The surface this binder covers centres on a helix of Cas2, a CRISPR-associated endoribonuclease from Bifidobacterium. The helix displays a small hydrophobic patch of valines, bordered by positively charged arginines and negatively charged glutamates, with the target's N-terminal loop close by. The binder is a 119-residue nanobody, a single antibody domain with three variable loops, CDR1 to CDR3, on a supporting framework.

Target sequence: MNNLMQRYIVAYDIKDDSRRIRVAKLLQSYGNRLQYSVFLMEMREVRLVRMEERLHTLINGAEDSVVIARLDDAKASESIVFIGSRNYEDVRVPTVI

Starting nanobody: QLQLVESGGGLVQPGGSLRLSCEASGFLLSDQINGWYRQAPGKQRELVAFISPSGRTKYADSVKGRFTISRDNAKNTVYLQMNSLRPEDTAIYYCAAYLDTGYTETDYWGKGTPVTVSS

A model of the two together, with the target as the first chain:
């Protein structure tokens, strides 16, 4: 597994609007946005470690959460199902909740 | 020249301990993600542990709780403390550094140090 490409789903729940924008920008440098707060990464595990390091500097561990799940190699991309026709890459305005 | 030199391998009995060292020259380990990998005969090279610039660590499940990665920045050296060794830990252990120059990412590997766990 040392140099193999792996696939990850990254989802986040960030309370602060400013932190949320910075987290989204960081994750966009590593992968593709699927939903407002969900990304798909295809990268080596060493890049995941680097991304995690940068995430730790951005988030507030008491308020925020990031979930990272590794997809199984053989069938993961064929198992991802999209329902609806919305292309998230056309949405540039941060979500205000 | 950029080099990684491992040392500390050898023959040890099950349940024993070894400490592997990897000294870098030509670059600072503290700026990079450093790792230990291992390769048993006839198997693919597998991750053992990573350490990040901030000192965060990550381990393979098979070694978690038994192995500890650490770094001495003053000596430009990364270590792997291996405790409670098992026959399945027998492998050649490689030190790696993952350099990100802002333009490219380049992997550097040591020559490896053999570890044999056998009664």
């Amino acid at each position: 597994m040392n140099n193999l490409m792996q696939r990850y789903i990254v989802a986040y729940d960030i309370k602060d609007d400013s932190r949320r924008i910075r987290v989204a920008k960081l994750l966009q440098s590593y992968g593709n946005r699927l939903q407002y707060s969900v990304f798909l990464m295809e990268m080596r595990e060493v890049r995941l470690v680097r991304m995690e390091e940068r995430l730790h500097t951005l988030i507030n561990g008491a308020e925020d959460s990031v979930v990272i799940a590794r997809l199984d190699d053989a069938k993961a991309s064929e198992s991802i199902v999209f329902i609806g026709s919305r292309n998230y890459e056309d949405v540039r305005v941060p979500t205000v909740i | 020249q950029l080099q990684l030199v491992e040392s500390g391998g050898g023959l040890v009995q099950p349940g024993g301990s070894l400490r592997l060292s990897c000294e870098a020259s030509g670059f600072l380990l503290s700026d990079q993600i450093n790792g230990w990998y291992r390769q048993a005969p006839g198997k693919q090279r597998e991750l053992v542990a990573f350490i990040s610039p901030s000192g965060r660590t990550k381990y393979a499940d098979s070694v978690k709780g038994r192995f500890t990665i650490s770094r001495d920045n003053a000596k430009n050296t990364v270590y792997l403390q291996m405790n409670s060794l098992r026959p399945e830990d027998t492998a050649i252990y490689y030190c790696a550094a993952y350099l990100d120059t802002g333009y490219t990412e380049t992997d550097y590997w040591g020559k490896g140090t053999p570890v044999t766990v056998s009664s």

Nothing here is measured in an experiment: structures and binding outcomes alike are computational predictions. Residues are numbered sequentially along each chain, not by an antibody convention.

In the starting design, the binder's I33, F50 and Y98 gather around target V46, with I33 and F50 also reaching target V49. In CDR2, S52 and S54 hydrogen-bond to target E53, while in CDR3, E105 and D107 form salt bridges with target arginines. Each trial makes one or more replacements in the incumbent, the best design so far, and is judged against it. Replacements are carried forward only when the variant ranks higher.

Trial 1 is S54->R in CDR2. Seemingly, the variant's predicted affinity for the target is lower than that of the incumbent. The serine hydrogen-bonds to target E53 through both backbone and side chain, and with arginine the binder cannot be placed reliably. An arginine near a glutamate looks attractive on charge alone, but the likely lesson is that a short hydroxyl fits a close-range geometry that a long side chain cannot reproduce.

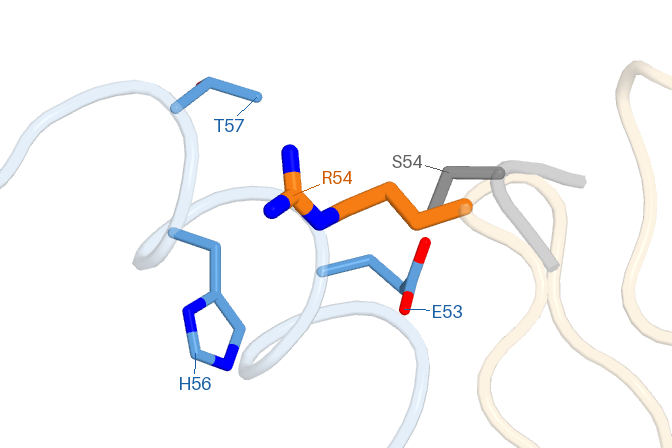
S54->R beside target E53, H56 and T57, with the old side chain in gray, the new one in orange and target residues in blue. Each close-up shows one of several predicted models, with close polar atoms joined by dashes; some don't hold up in repeat predictions, and the text doesn't count them.

Trial 2 is I33->V/Y98->H, in CDR1 and CDR3. Provided both replacements are present, the binder's hold on the target is predicted to tighten, and this variant becomes the incumbent. Valine, one carbon smaller than isoleucine, keeps the contacts with target V46, V49 and R50. Histidine still rests against target V46 but lacks the tyrosine's backbone hydrogen bond to target R50, and the binder's D100 gains a salt bridge with target R47. Smaller side chains may let the binder seat better, though this trial cannot divide the credit.

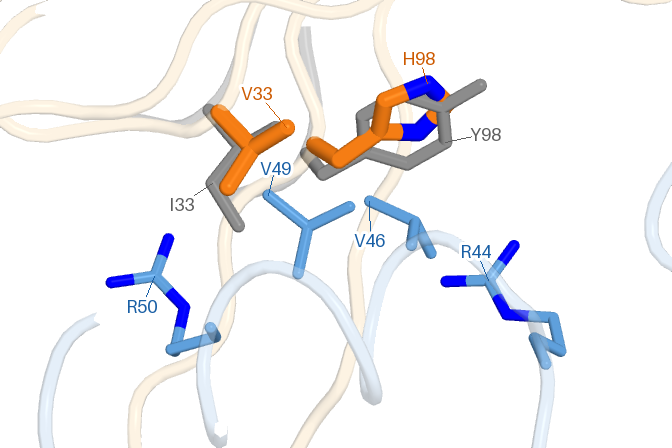
I33->V/Y98->H with target R44, V46, V49 and R50.

Trial 3 is H98->Q. The model estimates that binding is about unchanged, so H98 stays. Glutamine keeps the contact with target V46 and also reaches target R47. The binder shifts: its L47 and F50 meet target M1 in place of its R45, F50 leaves target E45, and its R56 trades a hydrogen bond to target H56 for a salt bridge with target E52. These gains and losses appear to cancel.

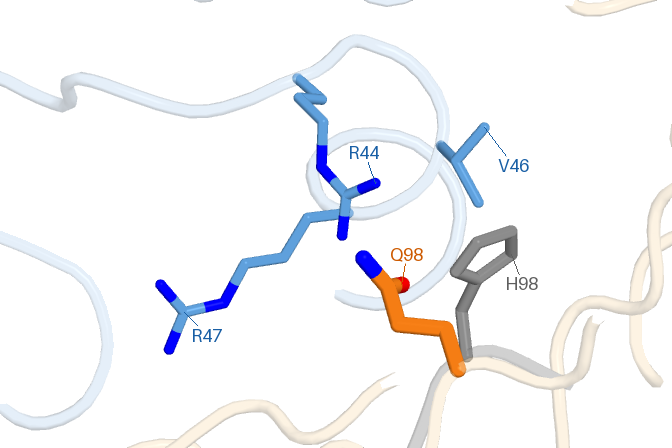
H98->Q with target R44, V46 and R47, the old binder laid onto the new pose.

Trial 4 is R56->D in CDR2. Note that this charge reversal is expected to leave the complex about as stable as before, so it is not kept. The arginine lies against target H56 and hydrogen-bonds to it, whereas aspartate finds no lasting partner. The binder moves, bringing its P53 against target R50 and its S54 against target E53. Either these contacts compensate, or the arginine contributes little to begin with.

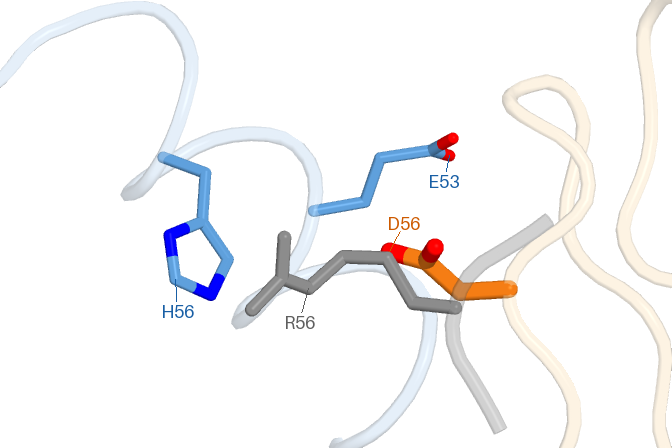
R56->D with target E53 and H56.

Trial 5 is D31->Q in CDR1. This variant is predicted to bind about as tightly as the incumbent, which stays. The aspartate only grazes target R50, while glutamine brings a backbone hydrogen bond to it. The binder's G102 also gains a backbone hydrogen bond to target R47, and its R45 leaves target M1. Exposed hydrogen bonds replace bonds to water, which may be why adding them yields so little.

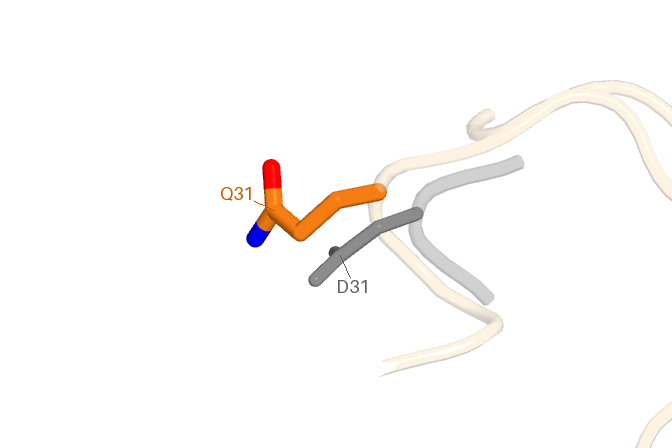
D31->Q, with no target residue close enough to be drawn.

Trial 6 is Q32->D, next along CDR1. Computed affinity stands roughly level with that of the incumbent, and Q32 remains. A glancing contact with target R50 becomes a salt bridge. The binder's D100 adds a backbone hydrogen bond to target R54, while its R45 again loses target M1. The new charge suits this basic surface, but the cost of stripping water from the pair plausibly offsets the attraction.

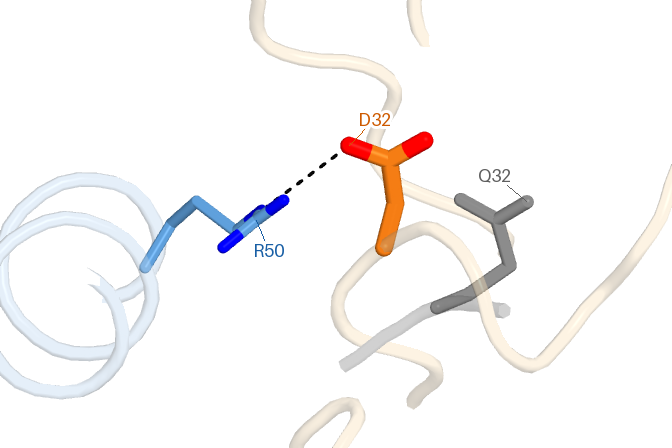
Q32->D with target R50.

Trial 7 is D100->Y in CDR3. The variant's predicted affinity seems much the same as the incumbent's, so D100 stays. The aspartate's salt bridge with target R47 gives way to tyrosine lying against target R50. Arginine can accommodate both kinds of partner, since it offers a flat face and a hydrocarbon stem as well as a charge, and here the two interactions appear to be of similar worth.

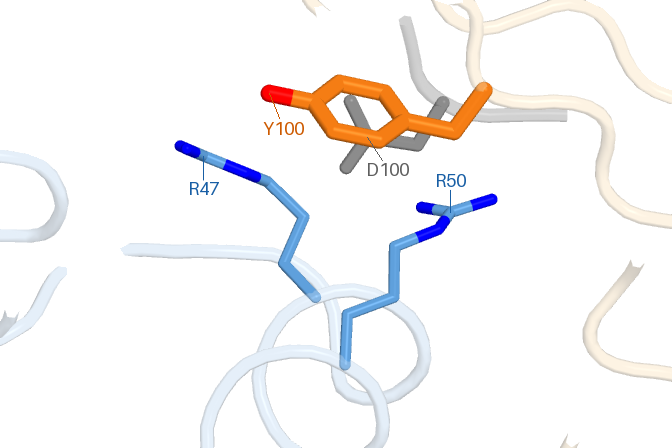
D100->Y with target R47 and R50.

Trial 8 is D100->K/D107->W, both in CDR3. With this pair present, the binder's hold is predicted to loosen, and the incumbent stands. The salt bridges from D100 to target R47 and from D107 to target R44 disappear, leaving lysine against target R50 and tryptophan against target V46. The binder's H98 gains contact and a hydrogen bond with target R50, but its E105 loses a bridge to target R44. Making the loop more positive opposite a cluster of arginines is a likely cause, though neither replacement is tested alone.

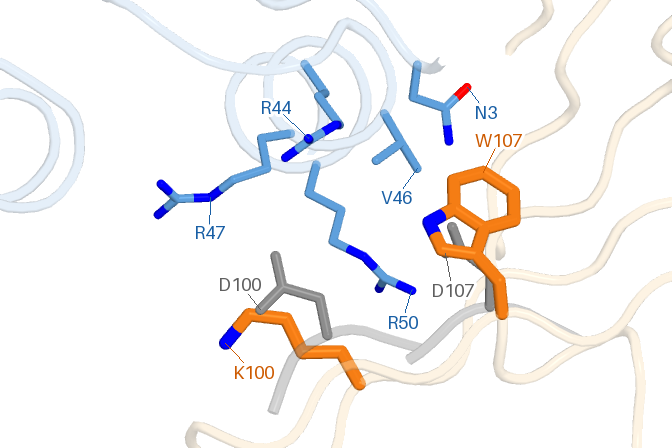
D100->K/D107->W with target N3, R44, V46, R47 and R50.

Trial 9 is R56->Y. The model estimates no real change in binding, so the tyrosine is not adopted. Where arginine engages target H56, the ring spreads over target V49, E52, E53 and H56 and hydrogen-bonds to E52. Among other changes, the binder's K58 gains a salt bridge with target E45, while its E105 loses one with target R47. A broader footprint at one position need not improve the whole interface.

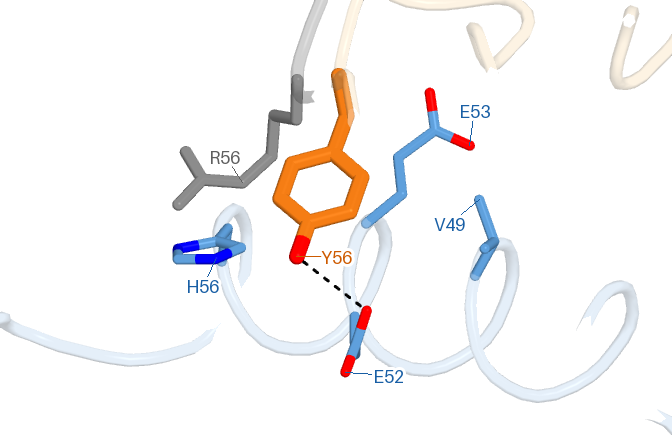
R56->Y with target V49, E52, E53 and H56.

Trial 10 is H98->E. This replacement is expected to weaken the complex greatly and is discarded. Histidine sits against target V46, whereas the glutamate variant has no well-defined bound position. Glutamine, nearly the same shape but neutral, is tolerated in trial 3, which points to charge as the problem. A carboxylate is probably costly beside a hydrophobic valine, even with arginines nearby.

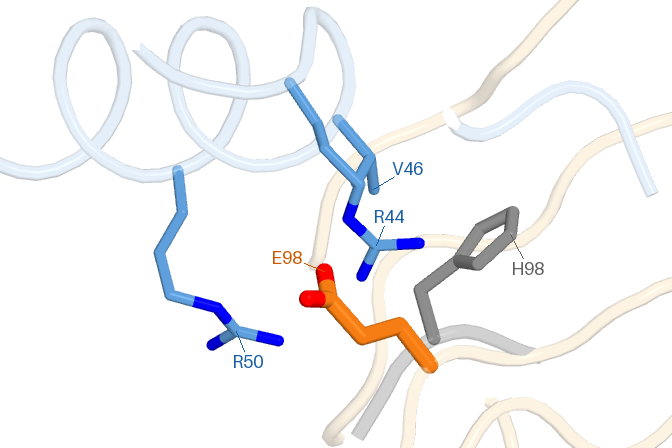
H98->E with target R44, V46 and R50, the variant laid onto the earlier design's pose.

Trial 11 is R56->N/D100->E. The variant is predicted to bind less tightly than the incumbent and is set aside. Asparagine gives up the contacts with target H56 and only brushes target E53. Glutamate, longer than aspartate, keeps the salt bridge with target R47 and adds bridges to target R50 and R54. The contacts do not explain the decline, especially as losing target H56 is tolerated in trial 4, and neither replacement can be singled out.

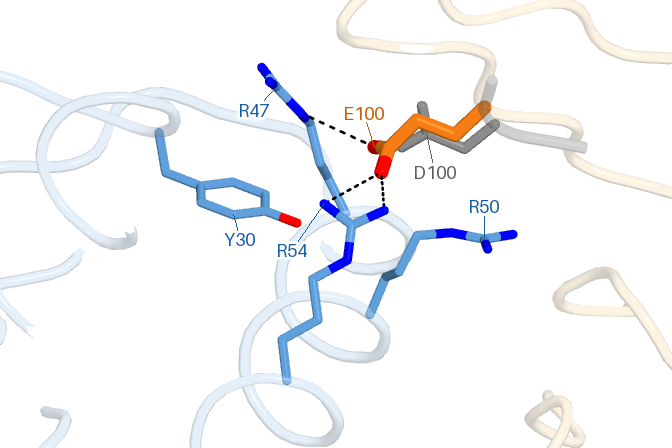
D100->E with target Y30, R47, R50 and R54.

Trial 12 is S52->R in CDR2. Computed affinity stands far below that of the incumbent, so S52 stays. The serine hydrogen-bonds to target E53, and with arginine no dependable picture of the complex emerges. As in trial 1, the reasonable inference is that this part of CDR2 lies too close to the helix for a bulky side chain, however complementary its charge.

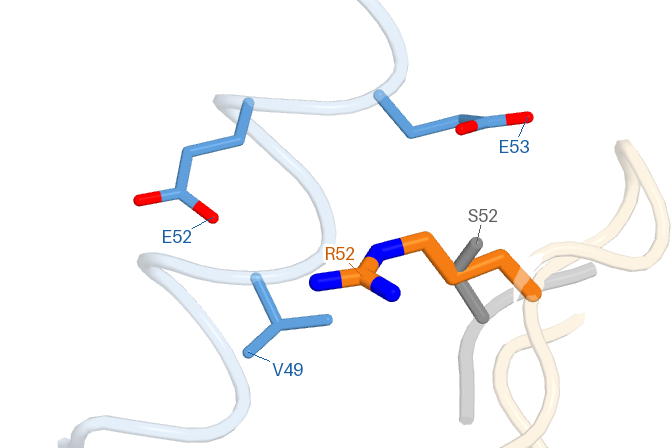
S52->R with target V49, E52 and E53.

Trial 13 is H98->F. Seemingly, the modelled affinity is about the same as that of the incumbent, which keeps its histidine. Phenylalanine preserves the contact with target V46 and adds a backbone hydrogen bond to target R50, like the original tyrosine. Histidine, glutamine and phenylalanine thus perform alike, suggesting that this position needs an uncharged side chain large enough to cover the valine.

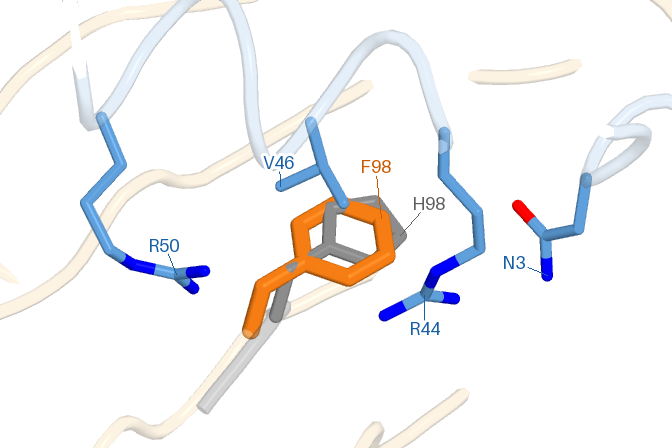
H98->F with target N3, R44, V46 and R50.

Trial 14 is V33->K/F50->Y, in CDR1 and CDR2. When both are present, the binder's hold is predicted to loosen sharply, and neither is kept. In the incumbent, V33 and F50 together cover target V46 and V49, but the variant's placement is too uncertain to assign contacts. Lysine would bring a positive charge onto a hydrophobic patch beside target R50, and tyrosine would add a hydroxyl needing room and a partner. Either or both could be responsible.

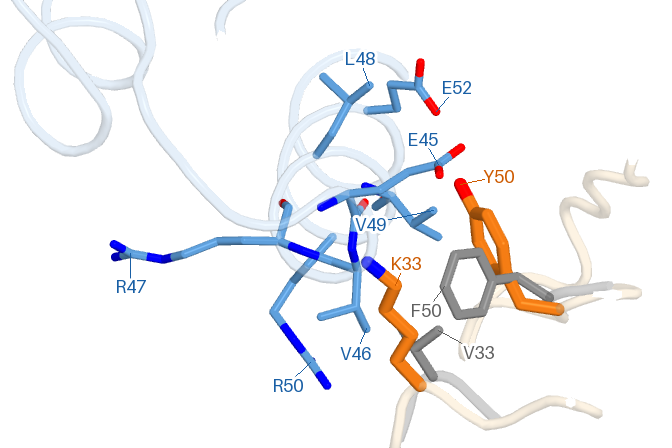
V33->K/F50->Y near target E45, V46, V49 and R50, the variant laid onto the earlier design's pose.

Trial 15 is R56->Q. The model estimates that it boosts binding, and the variant becomes the incumbent. Glutamine leaves target H56 and hydrogen-bonds to target E53, the partner of the CDR2 serines. The binder resettles: its P53 meets target R50, its D100 hydrogen-bonds to target Y30, and its K58 switches salt bridges from target E52 to E45. Its V33 also loses target V49, and its R45 loses target M1. Since aspartate and tyrosine bring no gain here, the benefit probably comes from glutamine's particular reach and the accompanying shift, beyond simply removing arginine.

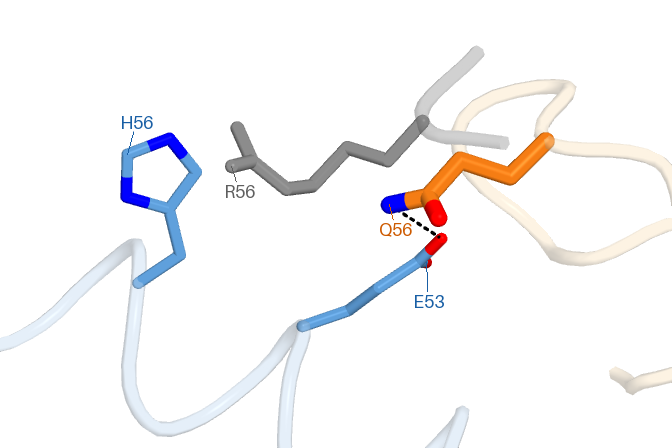
R56->Q with target E53 and H56.

Trial 16 is V33->I, which restores the starting residue. Note that it is expected to weaken the complex greatly, so V33 stays. Valine touches target V46 and R50, and isoleucine touches these and target V49 too, so the contacts alone do not explain the loss. The extra carbon may keep the binder from seating closely. This suggests that valine contributes to the gain in trial 2, although the surrounding design now differs.

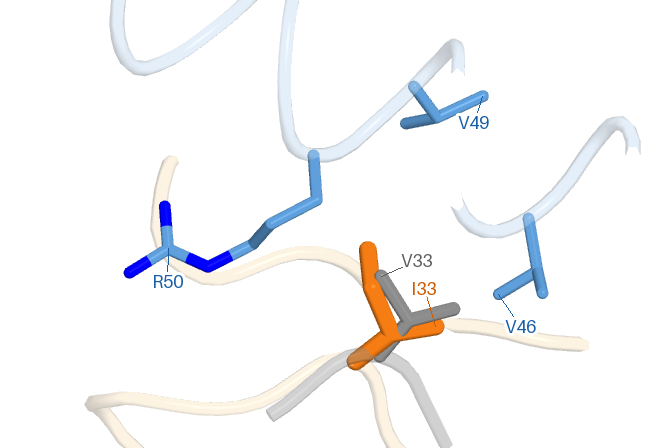
V33->I with target V46, V49 and R50.

Trial 17 is Y103->P in CDR3. The variant is predicted to bind about as tightly as the incumbent and is not carried forward. The tyrosine rests against target S29, their backbones joined by a hydrogen bond. Proline, which has no backbone amide hydrogen to donate, makes no persistent contact with the target. This edge of the interface apparently contributes little.

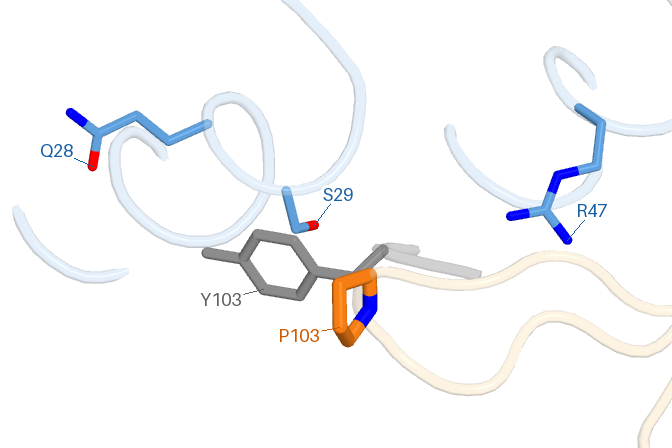
Y103->P with target Q28, S29 and R47.

Trial 18 is H98->G/D107->T. Computed affinity stands far below that of the incumbent, which is retained. The pair removes both the side chain covering target V46 and a charge paired with target R44, and no reliable bound arrangement is found. Glycine may also make CDR3 more flexible. As in trial 8, D107 changes alongside another residue, so its own share is unknown.

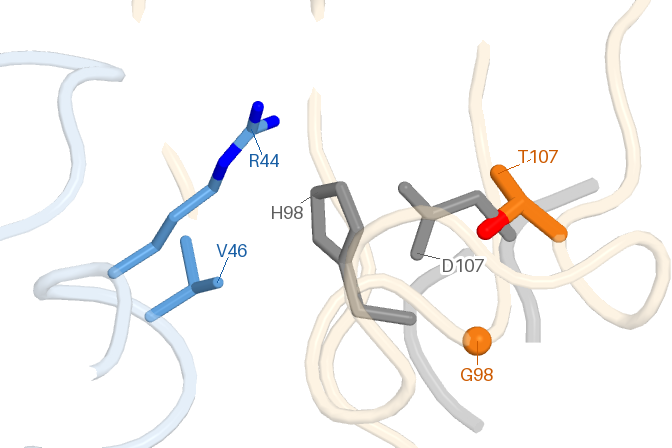
H98->G/D107->T with target R44 and V46.

Trial 19 is Y59->A in CDR2. The variant's predicted affinity appears higher than that of the incumbent, which it replaces. Tyrosine and alanine each only skim target M1, while the binder's framework residue L47 gains a contact with target N2. Direct contacts at position 59 do not explain the improvement, though removing the ring may help the target's N-terminal loop settle against the framework.

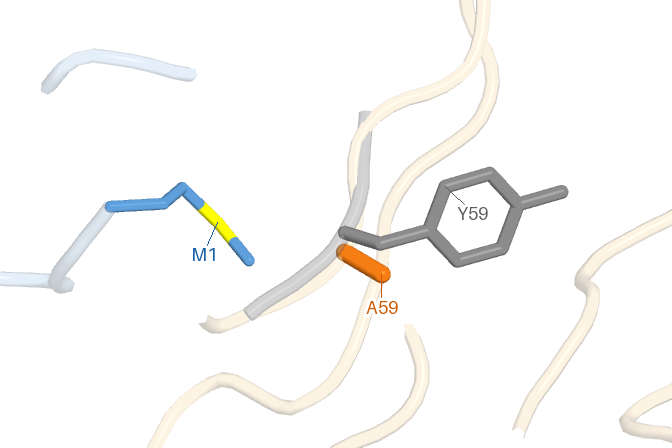
Y59->A with target M1.

The best design overall carries I33->V/R56->Q/Y59->A/Y98->H. Its predicted binding is far better than that of the start, and its interface is modelled with confidence.

Final nanobody: QLQLVESGGGLVQPGGSLRLSCEASGFLLSDQVNGWYRQAPGKQRELVAFISPSGQTKAADSVKGRFTISRDNAKNTVYLQMNSLRPEDTAIYYCAAHLDTGYTETDYWGKGTPVTVSS

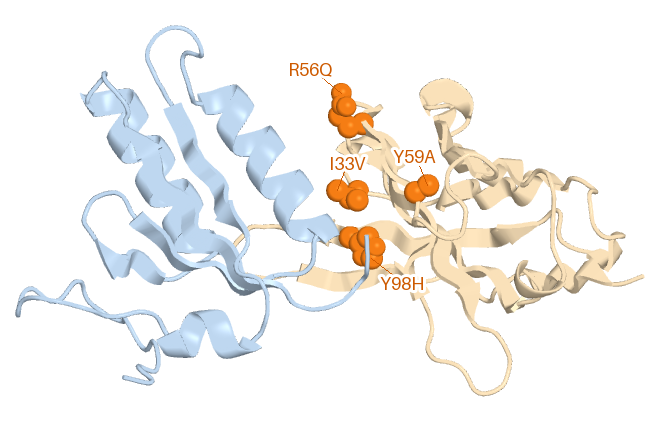
The whole final complex, with the target in pale blue, the binder in pale orange and the side chains that differ from the start as orange spheres.

Against this target, the predictions favor a close, uncharged cover over target V46 and its neighbours. On the binder, that means valine at 33, phenylalanine retained at 50, and histidine at 98, where glutamine or phenylalanine serves about as well. Around target E53 they favor small hydrogen-bonding serines at binder positions 52 and 54, with glutamine nearby at 56. Alanine is preferred to tyrosine at binder position 59, near the target's N-terminus. Charge belongs around the hydrophobic centre: the binder's D100, E105 and D107 face target R44, R47 and R54, and its K58 pairs with target E45. Binder positions 31, 32, 100 and 103 each tolerate the replacement tried alone there.

The predictions argue against arginine at binder position 52 or 54, glutamate at 98, and even the modest extra bulk of isoleucine at 33. Less certainly, because the evidence comes from paired replacements, they also disfavor adding polarity at 33 and 50, removing the side chain at 98, and stripping CDR3 of the acidic character that complements the target's arginines.